Recognizing a helical protein surface means satisfying different kinds of chemistry side by side: nonpolar patches that favor burial, and polar groups that need new partners once their water is displaced. One such site lay on a winged helix-turn-helix domain-containing protein from Phascolarctobacterium, where alanine, leucine and methionine were interspersed with glutamine, histidine and charged residues. The binder was a 123-residue nanobody, numbered here sequentially rather than by an antibody convention.

Target sequence: MSYVAPQKFHVKVRVYNEEIAFGKGIAQILALVQRRGSLAAAYKEMGMSSSKAWKILHRAEADLGYPLLKGVSGGAHGGGTVLTPEGEELLAKFTAFDHAVQSFAQATFQKVFGQGQEKQPKNPQ

Starting nanobody: QVQLVESGGGLAKPGGSLRLSCVATGTIGIINAMGWYRQAPGKDRELVAEIIGGRIKFYADSVKGRFTISRDDAKNAVYLQMSDLKSEDTAVYYCNINVLRNDGGYYYSEFYWGQGTRVTVSS

Co-folded model of the target and the binder:
Amino acid sequence: MSYVAPQKFHVKVRVYNEEIAFGKGIAQILALVQRRGSLAAAYKEMGMSSSKAWKILHRAEADLGYPLLKGVSGGAHGGGTVLTPEGEELLAKFTAFDHAVQSFAQATFQKVFGQGQEKQPKNPQ
Amino acid sequence: QVQLVESGGGLAKPGGSLRLSCVATGTIGIINAMGWYRQAPGKDRELVAEIIGGRIKFYADSVKGRFTISRDDAKNAVYLQMSDLKSEDTAVYYCNINVLRNDGGYYYSEFYWGQGTRVTVSS
């Protein structure tokens, strides 16, 4: 058996000041809060426990130095959760950064590991 | 898995317009980005336009002011409105999406491509 190129890769992106804290998991929580207006709905949709969700959020906020979420009073319907302006900016910037990194990695993976080994029918590389 | 279905390609005259559509179906989840690439005969594929996070739009210089990208989150669809078409816009146009996946707490991007829709701009 000779060399056979790997078929897949995985790149994990995190942003932080002092300790690695903000990655795709927290970004997904924030994106779901934007859609649902509820942190509980967000972490439940992700299949994440409330304790894990709060732990990773507090760790990221502590490292970054600003809150990502804030509560809103709901009057007759109770309260909800929304992103802070800082949370919205970070989510948008992280998503753009991560997308750029992942796109480059995908193209580079094909060039490095796919070079000379297969013909591309419709997947442009 | 995800299937992308493009439509709206065809023949146009210079100065004309076409509207490309791409609908994603299947196990989609959160879409981080949707966009359009094109590949002309004998050329490398190039990014034409994309929407990142539903907010940030990018356009290649060659299409700025002529093409407009838009997204319909309820339908998991992305559209490319092409106006003032030129012969150099002739290409196969491919829809692409970046989908967020979760494997046991490891979150990663998975990219899907459409089969392509041909756009021909000729006199």

All structures and binding effects described here were computed, and only experiments could confirm them. Each round made substitutions in the baseline, the best design up to that point.

The first round combined I56L in the binder's CDR2 loop with Y108N in CDR3. Ile56 had only grazed target Ala92 and Ala96, while Tyr108 had rested against target His10. With I56L/Y108N in place, the binder was predicted to underperform the baseline by a wide margin. No reliable bound arrangement emerged, and the effects of the two substitutions could not be separated.

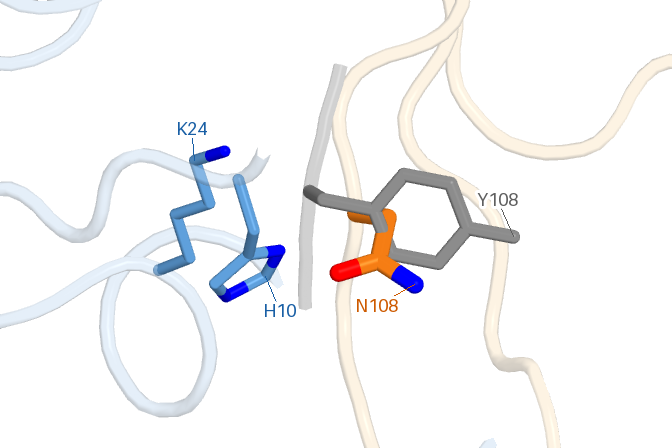
Y108N is shown with target His10 and Lys24, the old side chain in gray, the new one in orange and the target residues in blue. The close-ups each come from a single predicted structure, whose polar contacts are dashed; the text follows the consensus of the predictions, so the two can differ.

Round two made L100Q in CDR3, where leucine had packed against target Lys24 and Gln28. The predicted result was an improvement. Gln100 kept the packing on Lys24 and added hydrogen bonds to that residue's backbone and to Gln28, suggesting that an amide suited these polar neighbors better than a hydrocarbon. Elsewhere, a few packing contacts lapsed, but hydrogen bonds formed from binder Asn102 to the backbone of target Met46 and from binder Tyr106 to target His10. L100Q was carried forward.

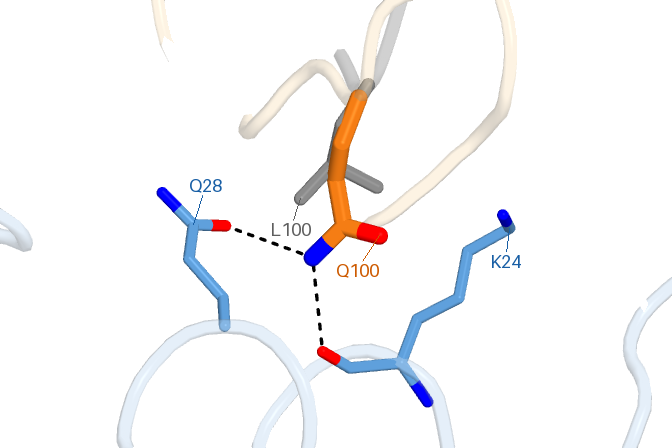
L100Q is shown with target Lys24 and Gln28.

Round three tested Y108H, at a tyrosine that now only brushed target His10 and Lys24. In the model, the target was engaged about as well as by the baseline, which was retained. Histidine stayed equally peripheral, which probably explained the tolerance, although binder Gln100 lost its hydrogen bond to the Lys24 backbone.

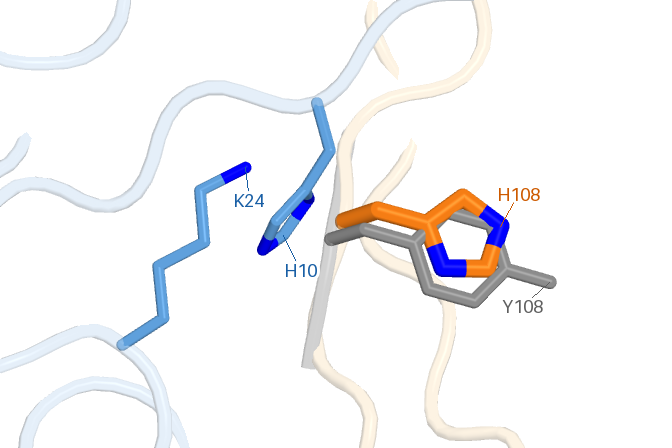
Y108H is shown with target His10 and Lys24.

Round four paired I52L with Y108E. Ile52 in CDR2 had packed against target Thr95, Ala96 and His99, whereas Tyr108 lay at the fringe. Set against the baseline, the I52L/Y108E variant was far inferior in predicted binding and could not be placed confidently on the target. The better-packed position was the likelier cause, though this pair alone could not establish that.

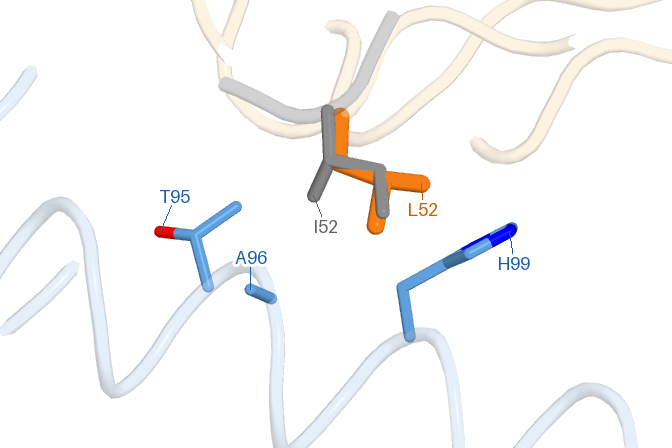
I52L, from the paired substitution, is shown with target Thr95, Ala96 and His99.

Round five made Y106T in CDR3, replacing a tyrosine that both packed against and hydrogen-bonded to target His10. Following the substitution, computed binding was essentially unaltered, and the baseline stood. Threonine kept the packing without the hydrogen bond. Binder Asn102 also lost its bond to target Met46, while binder Ile56 settled against target Ala92. The aromatic ring therefore seemed dispensable here.

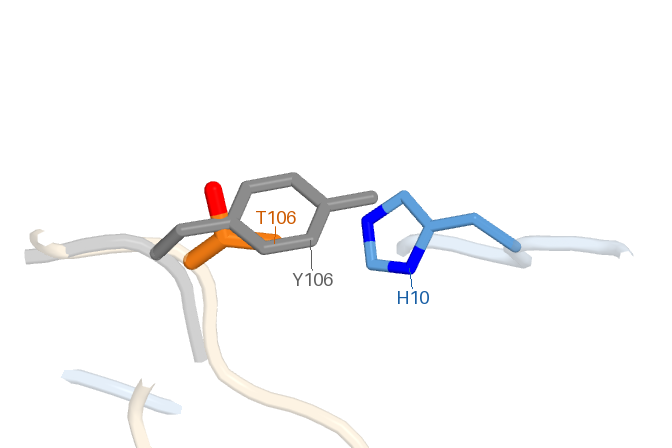
Y106T is shown with target His10.

Round six applied I52L alone, at the contact with target Thr95, Ala96 and His99. Carrying it, the binder was severely impaired in predicted binding relative to the baseline, and no credible complex was obtained. This substitution was thus sufficient to account for round four. Leucine and isoleucine have the same composition but branch at different carbons, so the surface apparently demanded a particular shape as well as hydrophobicity.

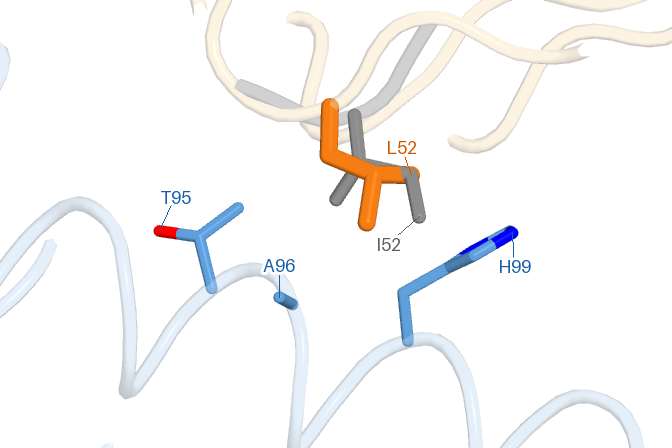
I52L is shown with target Thr95, Ala96 and His99.

Round seven introduced S109D in CDR3, where serine had hydrogen-bonded to target Lys24 and lain against target Gln102. With aspartate in place, the binder was predicted to fall far short of the baseline. Asp109 formed a salt bridge with Lys24 and kept the Gln102 contact, but it also came close to target Asp98. Repulsion between the carboxylates, perhaps with the cost of stripping water from a charge, plausibly outweighed the new ion pair.

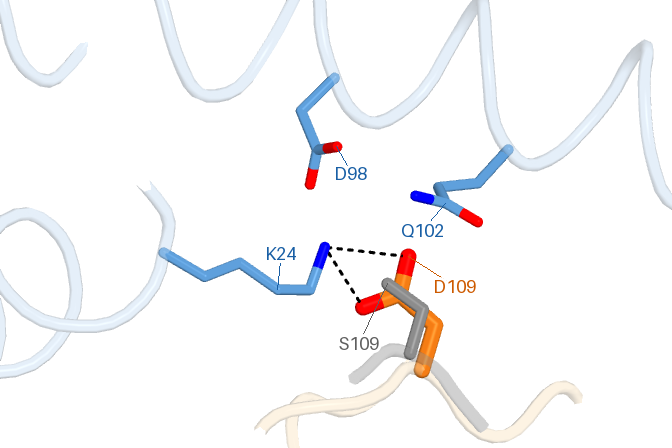
S109D is shown with target Lys24, Asp98 and Gln102.

Round eight, Q100Y/F111L, changed two CDR3 residues. Gln100 had hydrogen-bonded to target Lys24 and Gln28, and Phe111 had packed against target Gln102. The computed outcome was a large setback, with no dependable binding geometry. Losing either the amide's hydrogen bonds or the flat phenyl ring could have been responsible.

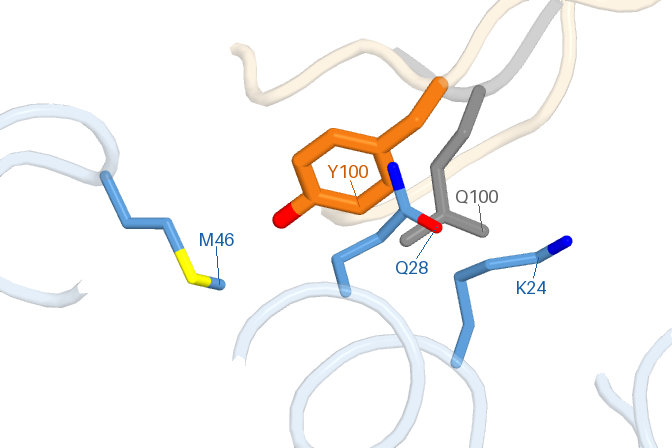
Q100Y is shown with target Lys24, Gln28 and Met46.

Round nine made F111Y, adding a hydroxyl to the ring that lay on target Gln102. The target was predicted to be engaged far worse than by the baseline. No trustworthy complex was available to explain why, though the position may have lacked room or a partner for the hydroxyl.

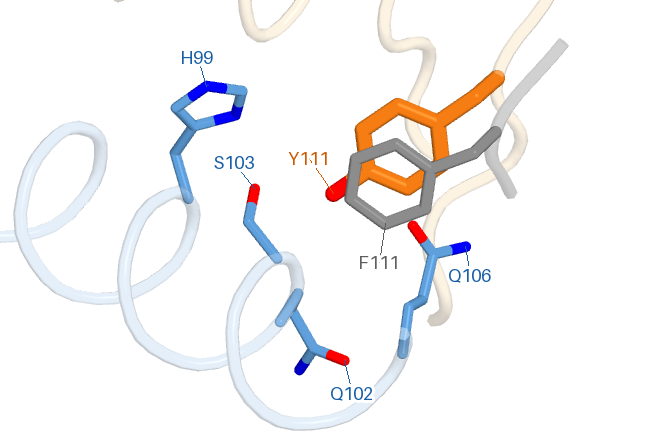
F111Y is shown with target His99, Gln102, Ser103 and Gln106.

Round ten tested G53P/S109G. Gly53 in CDR2 had skimmed target Thr95, and Ser109 had contacted target Lys24 and Gln102. Compared with the baseline, the variant's modelled binding was far inferior, and its placement was uncertain. Proline could have distorted CDR2, while glycine removed a hydrogen-bonding hydroxyl and could have loosened CDR3, but neither effect was isolated.

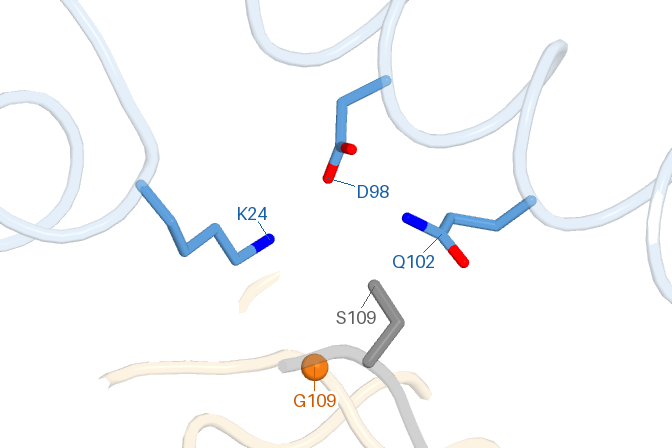
S109G is shown with target Lys24, Asp98 and Gln102.

Round eleven made F111Q, exchanging the ring beside target Gln102 for a flexible amide. Following this substitution, predicted binding was sharply reduced, and no well-defined complex remained. Together with the tyrosine result, this suggested a preference for a wholly nonpolar ring, even against a polar neighbor.

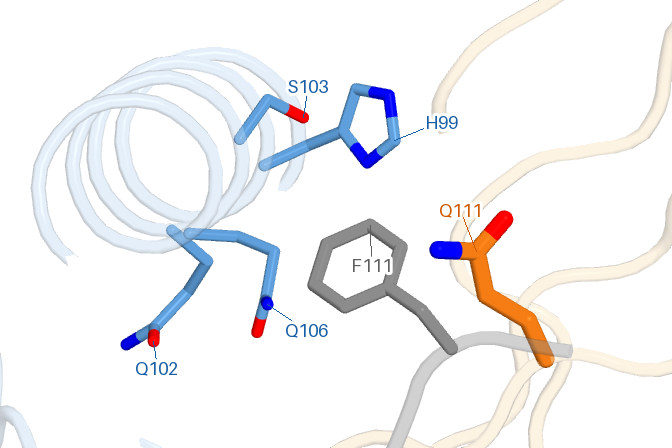
F111Q is shown with target His99, Gln102, Ser103 and Gln106.

Round twelve, A33L/N98R, altered two binder residues that met target His99. Ala33 in CDR1 had packed against it, and Asn98 in CDR3 had supplied both packing and a hydrogen bond. Carrying the pair, the binder was greatly impaired in computed binding and found no convincing position on the target. Both replacements were larger, so crowding around the histidine was a reasonable inference, although neither could be blamed individually.

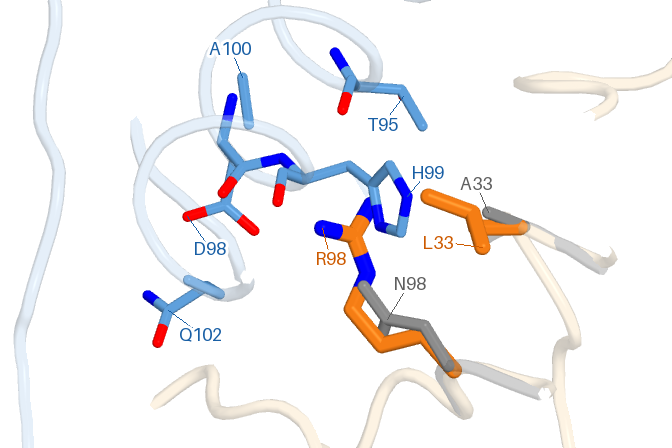
A33L/N98R is laid onto the earlier design's pose, with target Thr95, Asp98, His99, Ala100 and Gln102.

Round thirteen made Y107E in CDR3, where tyrosine had spread across target Lys24, Gly25, Gln28 and Met46. With glutamate in place, the binder was expected to underperform the baseline. Glu107 still reached Lys24 and Gly25 but no longer packed against Gln28 or Met46, and binder Gln100 and Asn102 lost their hydrogen bonds to the target backbone. The broad ring probably both covered this patch and steadied its own loop.

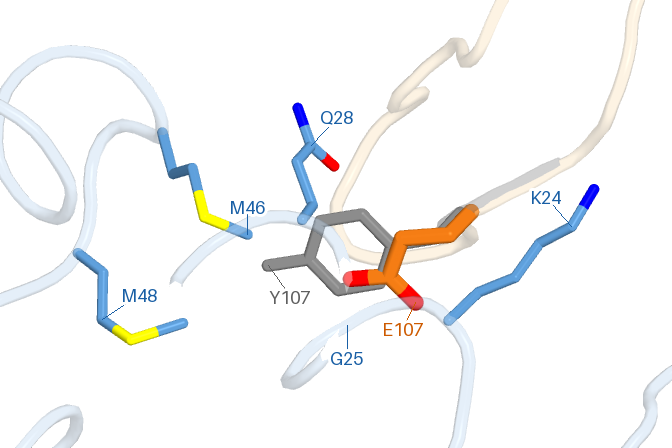
Y107E is shown with target Lys24, Gly25, Gln28, Met46 and Met48.

Round fourteen introduced G29Y in CDR1, where glycine had made only glancing contact with target Arg35. The prediction was an improvement. Tyr29 packed against target Gln28, Leu32 and Glu45, hydrogen-bonded to Gln28, and bonded to Arg35 through its backbone. Binder Ile30 and the backbone of binder Arg101 also gained contacts with Gln28, and binder Phe111 reached target His99, although binder Gln100 lost its packing and backbone bond with target Lys24. Covering a little-used surface with a side chain capable of both packing and hydrogen bonding likely produced the gain. G29Y joined L100Q in the baseline.

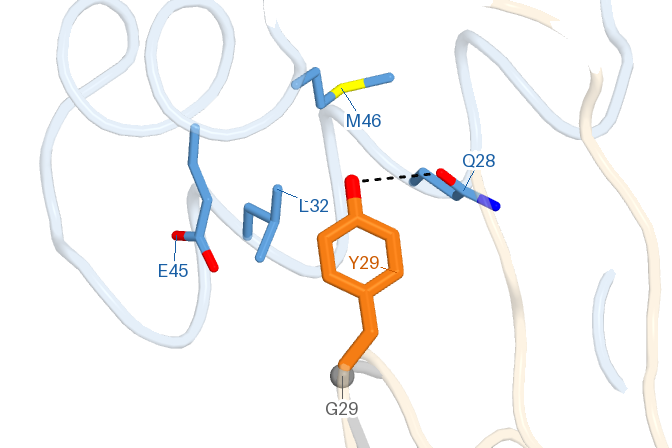
G29Y is shown with target Gln28, Leu32, Glu45 and Met46.

Round fifteen tested R55H/F111H. Arg55 in CDR2 had hydrogen-bonded to the backbone of target Glu88 and leaned on target Ala92, while Phe111 now lay against target His99, Gln102, Ser103 and Gln106. The modelled target was engaged far worse than by the baseline, with no reliable arrangement to inspect. This fitted the earlier sensitivity of Phe111, but losing arginine's reach might also have contributed.

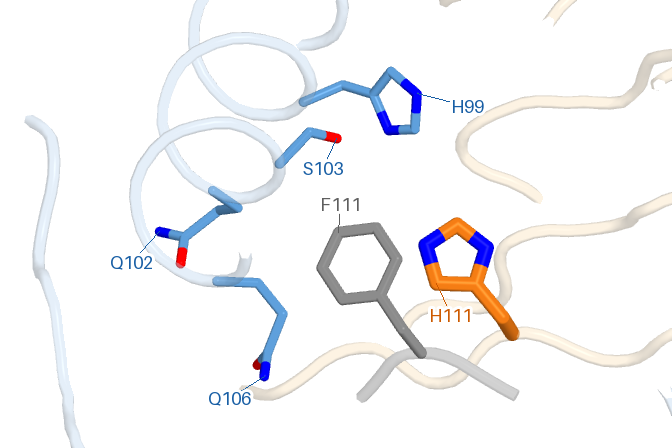
F111H is shown with target His99, Gln102, Ser103 and Gln106.

Round sixteen made I30L in CDR1, where isoleucine had packed against target Gln28, Ala31 and Leu32. Set against the baseline, the variant was practically indistinguishable in predicted binding and was not adopted. Leucine touched the same residues, so this patch appeared less sensitive to branching than the one beneath binder Ile52.

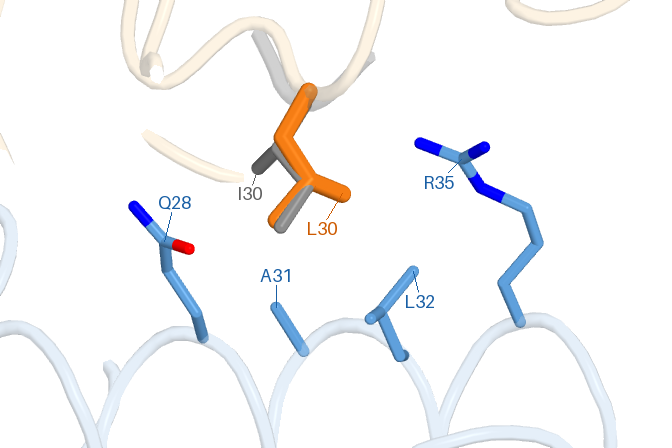
I30L is shown with target Gln28, Ala31, Leu32 and Arg35.

Round seventeen combined N32A in CDR1 with G53A in CDR2. Asn32 had packed against target Thr95, which Gly53 scarcely reached. Following N32A/G53A, predicted binding was enhanced, and both substitutions were kept. Ala32 largely withdrew from Thr95, while Ala53 packed against it and target Ala92. The added methyl group may have filled a small gap, and removing the amide may have eased burial, but the credit belonged to the pair.

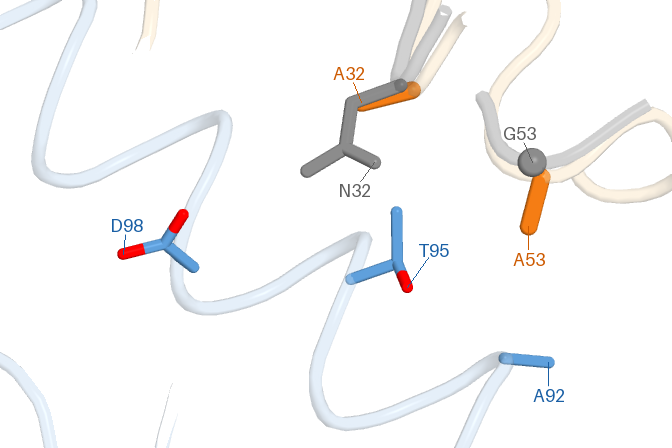
N32A/G53A is shown with target Ala92, Thr95 and Asp98.

The best design overall carried G29Y/N32A/G53A/L100Q. It was predicted to bind far better than the starting nanobody, and its interface was modelled with confidence.

Final nanobody: QVQLVESGGGLAKPGGSLRLSCVATGTIYIIAAMGWYRQAPGKDRELVAEIIAGRIKFYADSVKGRFTISRDDAKNAVYLQMSDLKSEDTAVYYCNINVQRNDGGYYYSEFYWGQGTRVTVSS

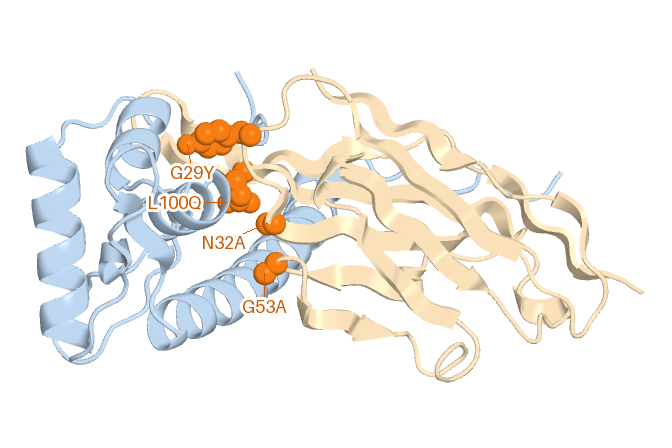
The final complex is shown with the target in pale blue, the binder in pale orange and the side chains that differ from the start as orange spheres.

Around target Lys24, Gln28, Leu32 and Met46, the predictions favored a binder that combined broad packing with neutral hydrogen bonding: tyrosines at positions 29 and 107, glutamine at 100, serine at 109, and isoleucine or leucine at 30. Along the target helix from Ala92 to Gln106, they favored a close steric fit, with isoleucine at binder position 52, phenylalanine at 111, and the paired alanines at 32 and 53. In the final model, target His99 was held by packing from binder Ala33 and Ile52 and hydrogen bonds from binder Glu50 and Asn98, while binder Arg55 formed a salt bridge with target Glu89. Binder positions 106 and 108 were more forgiving, accepting threonine and histidine respectively. The predictions argued against altered branching at 52, polar replacements at 111, joint enlargement of 33 and 98, and carboxylates at 107 or 109, however inviting the target's nearby lysine looked.